# Designing a nanobody against a DUF433 protein

The target is a DUF433 domain-containing protein from Nitrospirota.

Target sequence: MSSVVKSIRIDKKTLSEVESLLHMKKETFSSLTSELITEAVKMRKCPGIVFIEGPAGRRARIEGTGIDVWELISAYQELNNDLPTLKEAFHWLTDRQIMAAIGYAKTYPDEIKKLIEMNRAWSKEKAHAELPSYPSILRK

Starting nanobody, numbered sequentially rather than by an antibody scheme: EVQLVESGGGLVQAGESLRLSCAASGSTDSILVWGWYRQPPGKQREGVAAILRSGRANYAESVKGRFAISKANAKNTVYLQMNSLRPEDTAVYYCKVREKTESYWGQGTQVTVSS

Backbone model:
């Protein structure tokens, strides 16, 4: 896998705003700009999804909620992909919100699979290391 | 078929805590989701929390950080720990369980929070 370099003209006000974000983060200009472009493309393709900083990095989240896409999809898989039962488990979410998460996972399945697998490994490691008490699934 | 019995409701002052219980009996092995709902006076019933067989818990935004749902599998019982109670938490609280195609409701327990 290789990357390429492309040159773009950026308005001075926009560049200043990007640079102020760098001041708040430990990232290079190239890294931050690539992240911003990638997330913008994903949000345009998947309405109702936003990106947020969480304990384990940047994550797709259902807009207007505290629920990451991977969390909802993990629950869906646990419920044998039964949509009516998923709606019961998250009945305060609208149908549009639930379908936005499902649509995102269909568009970017490897991203969501990776996050689910990471959470399972983390939860299993915590269960072996701790006495039974705490739900093992990471939340923001 | 599943039968549900709620308990633990009562009258408390704002800022106090209550713990609700929902004991299930009957054919409980097929339950996929346990939920708590509430109906405030003069309002429609609304969801509060849900817990899956795995222990994954989800909360309505209005109670997140204050309420905790948990399950004692050996007792077929689900709990709702309600902390930092507010007058707007006043409602009849209902337990609901869902199997693959059927849902079962409890009779409800009254929670009243005075200021």
């Amino acid at each position: 896998m290789s990357s390429v370099v492309k040159s773009i003209r950026i308005d001075k006000k926009t560049l200043s705003e990007v640079e102020s974000l760098l001041h708040m983060k430990k990232e290079t200009f190239s890294s931050l700009t690539s992240e911003l472009i990638t997330e913008a493309v994903k949000m345009r393709k998947c309405p109702g999804i936003v990106f947020i900083e969480g304990p384990a990095g940047r994550r797709a989240r259902i807009e207007g909620t505290g629920i990451d896409v991977w969390e909802l999809i993990s629950a869906y898989q646990e419920l044998n992909n039964d949509l009516p039962t998923l709606k019961e488990a998250f009945h305060w979410l609208t149908d549009r919100q639930i379908m936005a998460a499902i649509g995102y996972a269909k568009t970017y399945p490897d991203e969501i699979k990776k996050l689910i697998e990471m959470n399972r490994a983390w939860s299993k490691e915590k269960a072996h290391a701790e006495l039974p008490s705490y739900p093992s699934i990471l939340r923001k | 078929e599943v039968q549900l019995v709620e308990s633990g409701g009562g009258l408390v002052q704002a800022g106090e805590s209550l713990r609700l219980s929902c004991a299930a009996s009957g054919s409980t092995d097929s339950i996929l989701v346990w939920g708590w709902y509430r109906q405030p006076p003069g309002k429609q019933r609304e969801g509060v929390a849900a817990i899956l067989r795995s222990g994954r818990a989800n909360y309505a935004e209005s109670v997140k950080g204050r309420f905790a749902i948990s399950k004692a599998n050996a007792k077929n019982t689900v709990y709702l720990q309600m902390n930092s109670l507010r007058p707007e938490d006043t409602a009849v609280y209902y337990c609901k369980v869902r199997e693959k195609t059927e849902s079962y409701w409890g009779q409800g327990t009254q929670v009243t929070v005075s200021s």

Every structure here is a prediction, and every verdict on binding is computed from those structures rather than measured.

## The CDR1 and CDR2 loops

What does L32R/S54P, spanning CDR1 and CDR2, do to the starting nanobody?

Result: The pair is predicted to be tolerated, and the starting design remains the current lead. Arg32 trades leucine's contact with target Thr85 for a salt bridge to Asp82 and a hydrogen bond to the Leu79 backbone. Pro54, lacking both a hydroxyl and a backbone NH, loses serine's hydrogen bonds to target Glu78, although binder Arg53 now pairs with that glutamate. Gains and losses may roughly cancel.

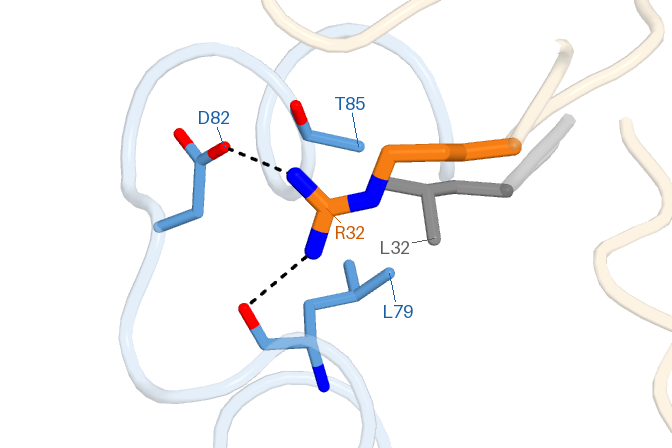
L32R, with the old side chain in gray, the new one in orange and target Leu79, Asp82 and Thr85 in blue. Dashes in these pictures mark polar contacts in a single prediction; the text counts only contacts that most of the models share.

How does S54Y/N58R, which enlarges two CDR2 side chains, fare?

Result: It underperforms in silico. In the lead, Ser54 hydrogen-bonds to target Glu78, and Asn58 rests against target Phe90 and Trp92. The variant cannot be placed reliably, so crowding or a charge beside the aromatic rings are only possible explanations.

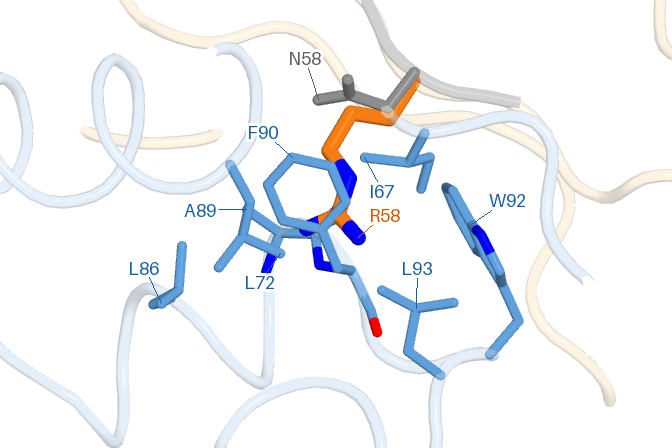
N58R laid onto the lead's pose, near target Ala89, Phe90 and Trp92.

What follows from L32A/N58L, in CDR1 and CDR2?

Result: The modelled interaction gets stronger, and this variant becomes the current lead. Leu58 keeps asparagine's contacts with target Phe90 and Trp92 and adds Ala89, while Ala32 only grazes target Leu79 and Thr85. Leucine plausibly suits this nonpolar patch better than an amide does, although the two changes are not separated here.

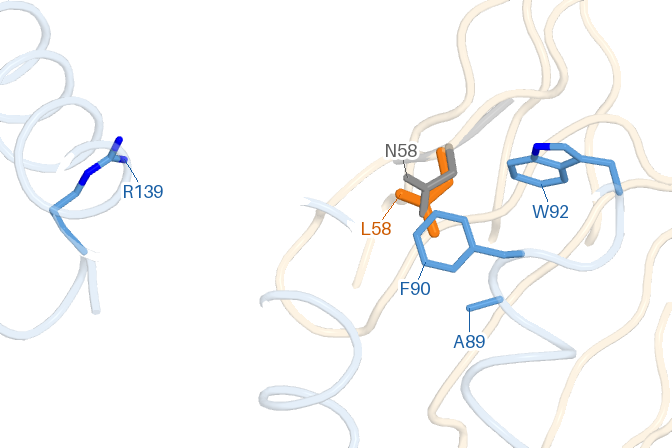
N58L beside target Ala89, Phe90 and Trp92.

What happens with L58N/T101G/E102D, which restores the CDR2 asparagine and alters CDR3?

Result: The combination is computed to be unfavorable. Asn58 still meets target Phe90 and Trp92 but loses Ala89. Binder positions 101 and 102 make no lasting contact before or after, so the loss of leucine is a likely cause, though an effect on CDR3 shape cannot be excluded.

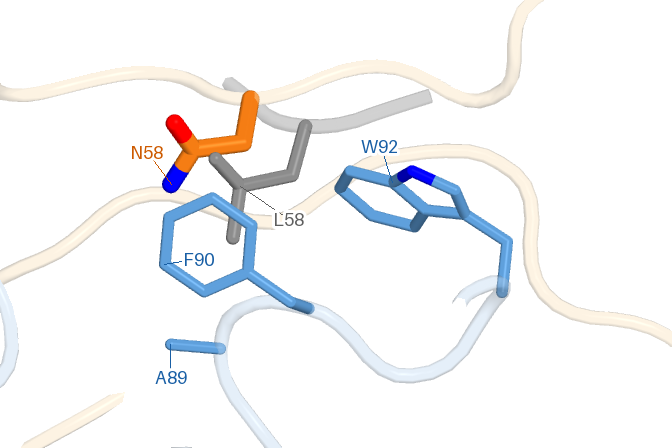
L58N with target Ala89, Phe90 and Trp92.

## CDR3 and its surroundings

How does the single CDR3 change R98Y compare with the current lead?

Result: It is predicted to destabilize the complex. Arg98 lies along target Pro84, Thr85 and Glu88 and hydrogen-bonds to Thr85. Tyrosine removes a flexible, positive side chain from beside a glutamate, which may be costly in this background, but the variant's position is too uncertain to reveal its contacts.

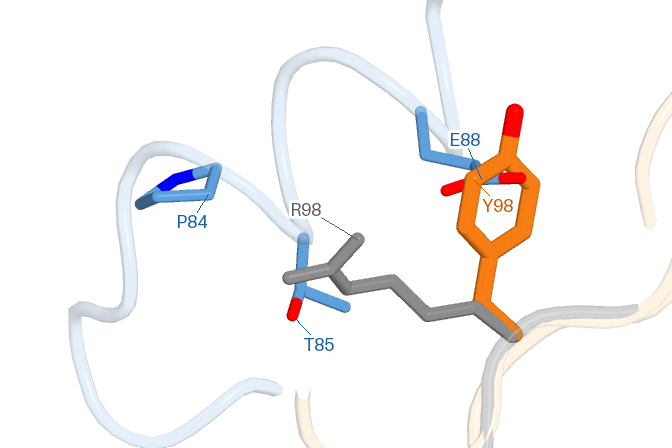
R98Y superimposed on the lead's pose, with target Pro84, Thr85 and Glu88.

Further along CDR3, what is the effect of S103N?

Result: The modelled interaction is essentially unchanged, and the lead keeps Ser103. Serine and asparagine both merely brush target Glu88, so the longer polar side chain appears to add nothing. Binder Val33 loses its contact with Glu88 at no evident cost.

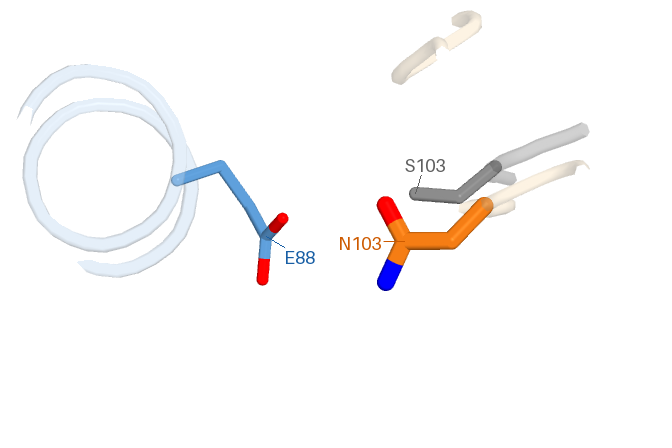
S103N next to target Glu88.

What comes of V33S/R98Y/S103T, combining changes in CDR1 and CDR3?

Result: This variant outperforms the lead in silico, and all three changes are carried forward. Thr103 forms a hydrogen bond to target Glu88 that serine did not. Tyr98 lies against target Thr85 and Glu88 without arginine's hydrogen bond, and Ser33 keeps valine's contact with target Ala89 but not Glu88.

Elsewhere, binder Tyr37 gains a hydrogen bond to the backbone of target His91, and binder Ala50 shifts from target Ala89 to Phe90 and Trp92. Because R98Y alone is computed to be unfavorable, its effect seems to depend on its companions, perhaps through a slightly different seating of the nanobody.

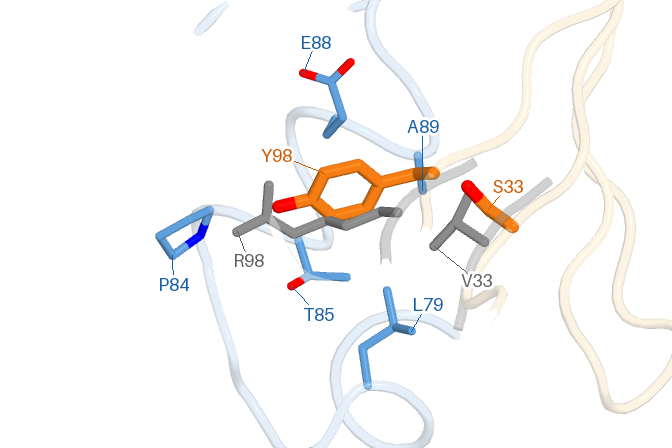
R98Y and V33S near target Thr85, Glu88 and Ala89.

How does Y59V/T103L, placing aliphatic side chains in CDR2 and CDR3, perform?

Result: The modelled interaction gets weaker. Leu103 touches target Glu88 but cannot hydrogen-bond to it as threonine does, and binder Tyr37 and Lys64 lose polar links to target His91 and Glu71, respectively. Binder position 59 only skims the target with either residue. The missing hydroxyl at 103 is a reasonable suspect, though Y59V could act indirectly.

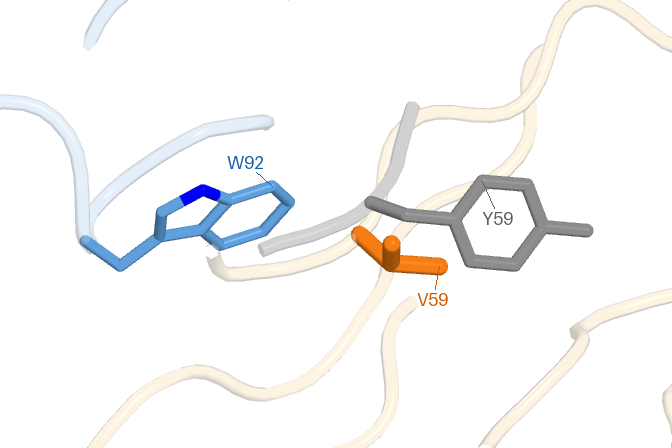
Y59V beside target Trp92.

## The face around CDR2

What is the outcome of L52R/K96H, in CDR2 and CDR3?

Result: The pair is predicted to be severely damaging. In the lead, Leu52 nestles among target Ala75, Glu78, Leu79 and Phe90, while Lys96 forms a salt bridge with target Glu88 and a hydrogen bond to its backbone. No dependable pose emerges for the variant. Arginine would bring charge into a largely nonpolar site, and the shorter, mostly neutral histidine would struggle to replace lysine.

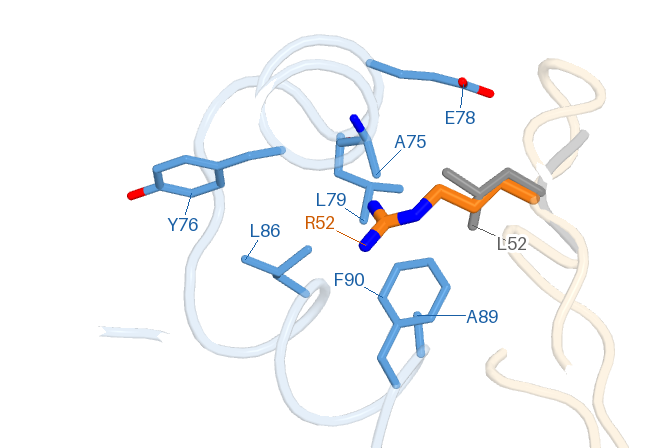
L52R laid onto the lead's pose, among target Ala75, Glu78, Leu79 and Phe90.

What about A50L/L52I, which keeps both CDR2 positions hydrophobic?

Result: It underperforms by a wide margin in silico. The lead's Ala50 sits against target Phe90 and Trp92, and its Leu52 also reaches Phe90. Extra bulk at 50 or branching nearer the backbone at 52 could spoil this fit, but the variant's placement is too doubtful to tell.

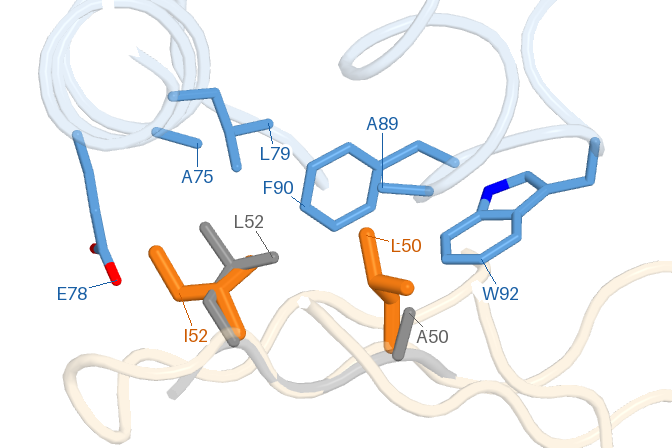
A50L and L52I overlaid on the lead's pose, with target Ala75, Leu79, Phe90 and Trp92.

How does the complex respond to S33Y in CDR1?

Result: This change is computed to be strongly unfavorable. Ser33 lies against target Ala89, and with tyrosine the nanobody has no well-defined position. Both valine and serine are accommodated here in earlier designs, which suggests that the ring needs more room than the site offers.

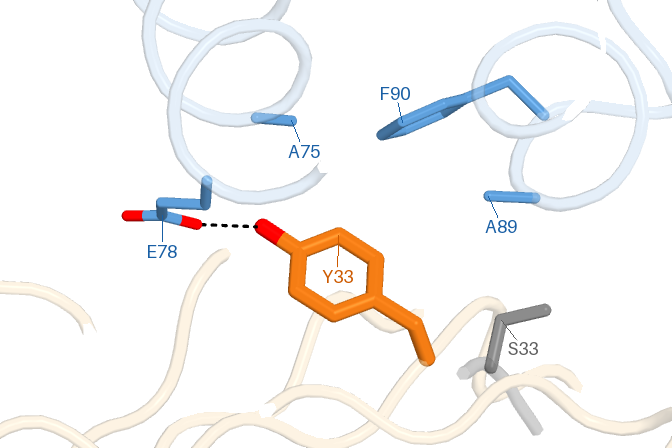
S33Y with target Ala75, Glu78, Ala89 and Phe90.

What does S54K, adding a positive charge to CDR2, do?

Result: The modelled interaction weakens. Lys54 keeps the backbone hydrogen bond to target Glu78 and leans against that residue, but it loses serine's side-chain hydrogen bond and forms no salt bridge in return. Opposite charges apparently offer little unless the geometry lets them pair.

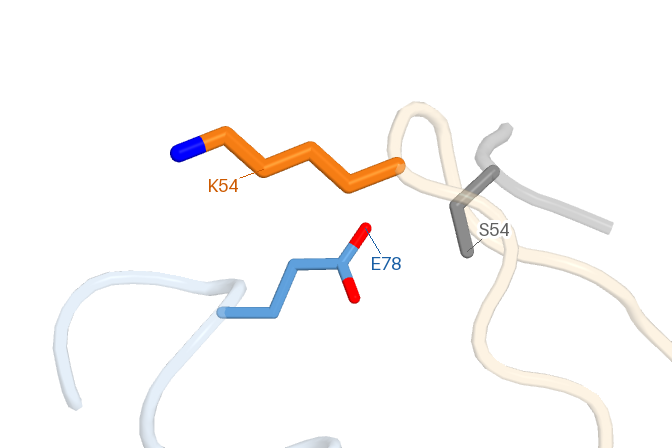
S54K beside target Glu78.

Staying in CDR2, how does R56M/L58T fare?

Result: It is predicted to destabilize the complex greatly. In the current lead, Arg56 covers target Ser74 and Ala75 and forms a salt bridge with Glu78, while Leu58 meets target Ile67, Glu71 and Phe90. The variant yields no trustworthy arrangement. Methionine lacks the charge and threonine offers less nonpolar surface, so either or both could be responsible.

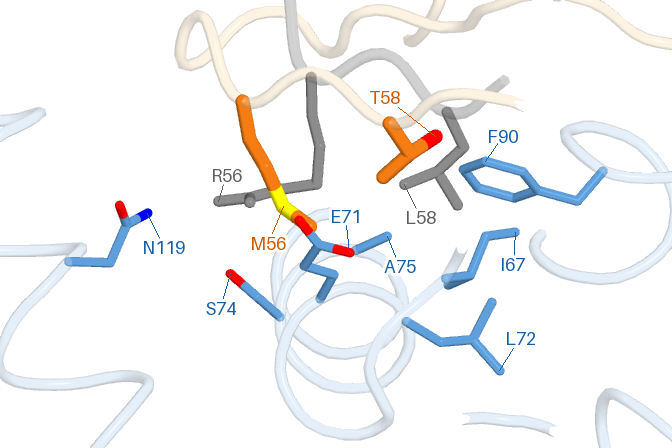
R56M and L58T near target Ile67, Glu71, Ser74, Ala75 and Phe90.

What happens when CDR1 takes a leucine through S33L?

Result: The modelled interaction gets much weaker. Serine's contact with target Ala89 gives way to a complex whose geometry is unresolved. Since aliphatic leucine and aromatic tyrosine both fare poorly as single changes, size is the likeliest shared problem.

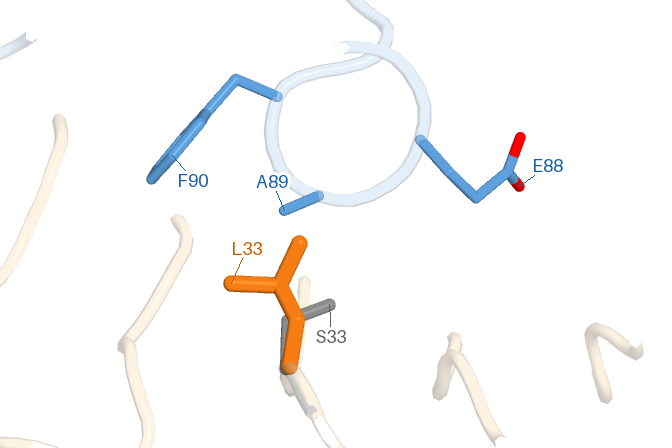
S33L placed on the lead's pose, with target Glu88, Ala89 and Phe90.

## The target surface from Glu78 to Trp92

What is the effect of S54T, which adds a methyl group in CDR2?

Result: The change is predicted to be advantageous and gives a new current lead. Thr54 keeps a side-chain hydrogen bond to target Glu78 and presses against it, although the backbone hydrogen bond is gone. Binder Arg56 gains close contact with Glu78 as binder Leu52 loses it. Threonine probably helps by retaining a short-reach hydroxyl while adding a little packing surface.

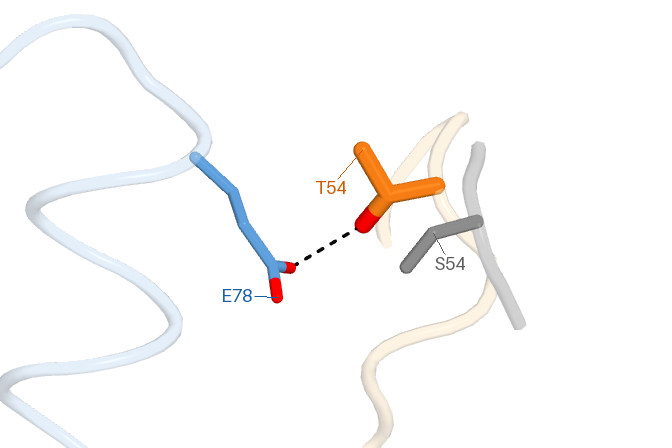
S54T next to target Glu78.

How does the CDR2 pair A50R/L52I compare with this lead?

Result: It is computed to be highly unfavorable. Ala50 fits against target Phe90 and Trp92, and Leu52 against target Ala75, Leu79 and Phe90, but their replacements cannot be located with confidence. A long, charged arginine seems ill suited to alanine's niche. However, both variants at position 50 also carry L52I, so neither position can be blamed alone.

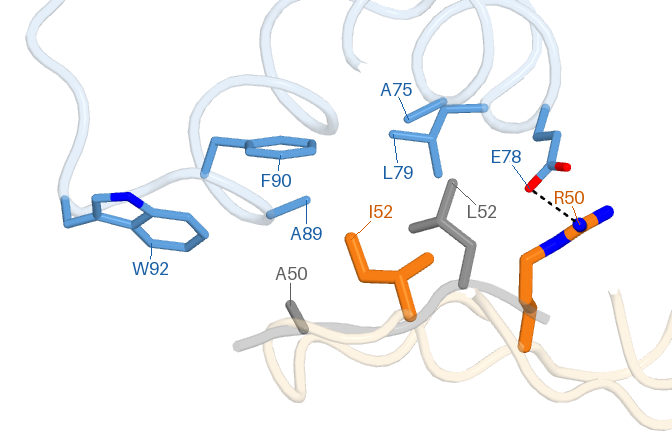
A50R and L52I among target Ala75, Leu79, Phe90 and Trp92.

What follows from S33A/T54I, which makes one CDR1 and one CDR2 side chain nonpolar?

Result: The variant falls far behind in silico, with no reliable pose. In the lead, Ser33 touches target Ala89 and Thr54 hydrogen-bonds to target Glu78. Isoleucine's side chain cannot make that bond, which may explain the loss. Alanine is unlikely to crowd position 33, though removing that hydroxyl could also matter.

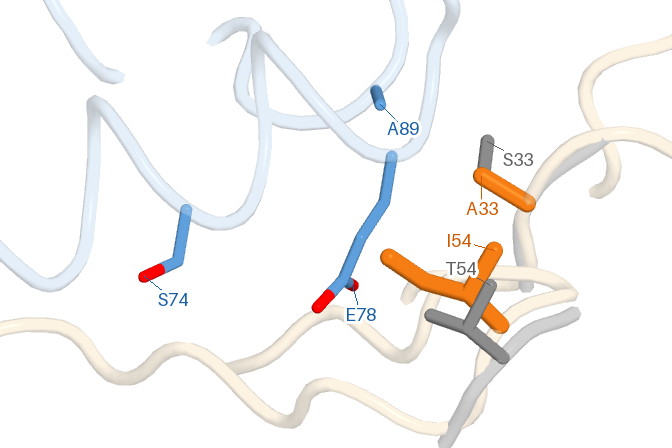
S33A and T54I laid onto the lead's pose, with target Ser74, Glu78 and Ala89.

What does S33R/L52F/Y98R, with a change in each CDR, do?

Result: It is predicted to be very damaging. The lead's Ser33 contacts target Ala89, its Leu52 meets Ala75, Leu79 and Phe90, and its Tyr98 covers Thr85 and Glu88. The new contacts are uncertain. Arg33 fits the pattern of large residues faring badly there, but the bulkier Phe52 and the restored Arg98 may contribute.

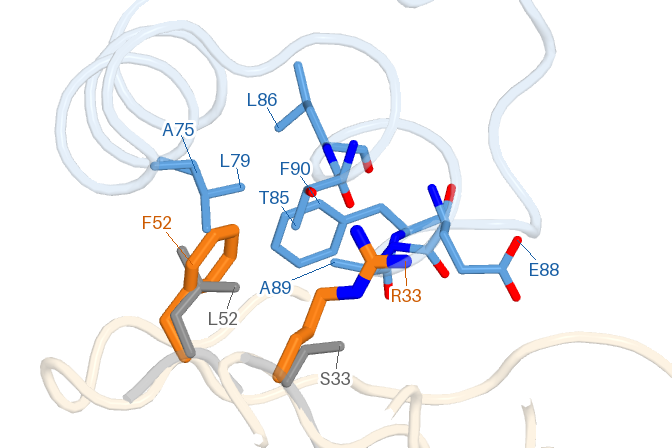
S33R and L52F superimposed on the lead's pose, near target Ala75, Leu79, Glu88, Ala89 and Phe90.

## The whole interface

The best design overall is the lead produced by S54T, which carries L32A/V33S/S54T/N58L/R98Y/S103T. It far outperforms the starting nanobody in silico, and its interface is predicted with moderate confidence.

Final sequence: EVQLVESGGGLVQAGESLRLSCAASGSTDSIASWGWYRQPPGKQREGVAAILRTGRALYAESVKGRFAISKANAKNTVYLQMNSLRPEDTAVYYCKVYEKTETYWGQGTQVTVSS

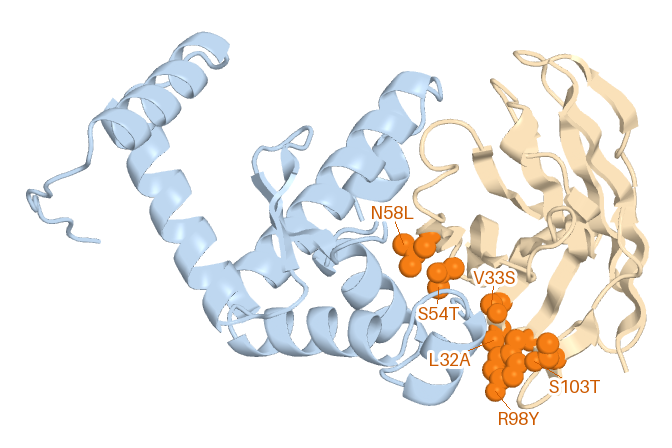
The final complex, with the target in pale blue, the binder in pale orange and side chains that differ from the start as orange spheres.

The predictions favor a binder that fits closely over the target's nonpolar surface while offering polar partners to its glutamates. On the nonpolar side, that means a small residue such as Ser33 against target Ala89, Ala50 against target Phe90 and Trp92, and leucines at binder positions 52 and 58 around Phe90.

Target Glu78 is best served by the hydroxyl of binder Thr54 and the charge of Arg56. Target Glu88 takes a similar pair, binder Thr103 and Lys96, with Tyr98 alongside, a residue favored only in the company of Ser33 and Thr103. The nanobody framework also contributes, with Tyr37 bonding to the backbone of target His91 and Lys64 pairing with target Glu71, though neither is varied here.

The predictions argue against large side chains at binder position 33 and against trading the small hydroxyl residue at 54 for lysine. On the less direct evidence of combined changes, they also discourage enlarging or reshaping the Ala50 and Leu52 pair, making position 58 polar, and removing the hydroxyl at 103 or the positive charges at 56 and 96.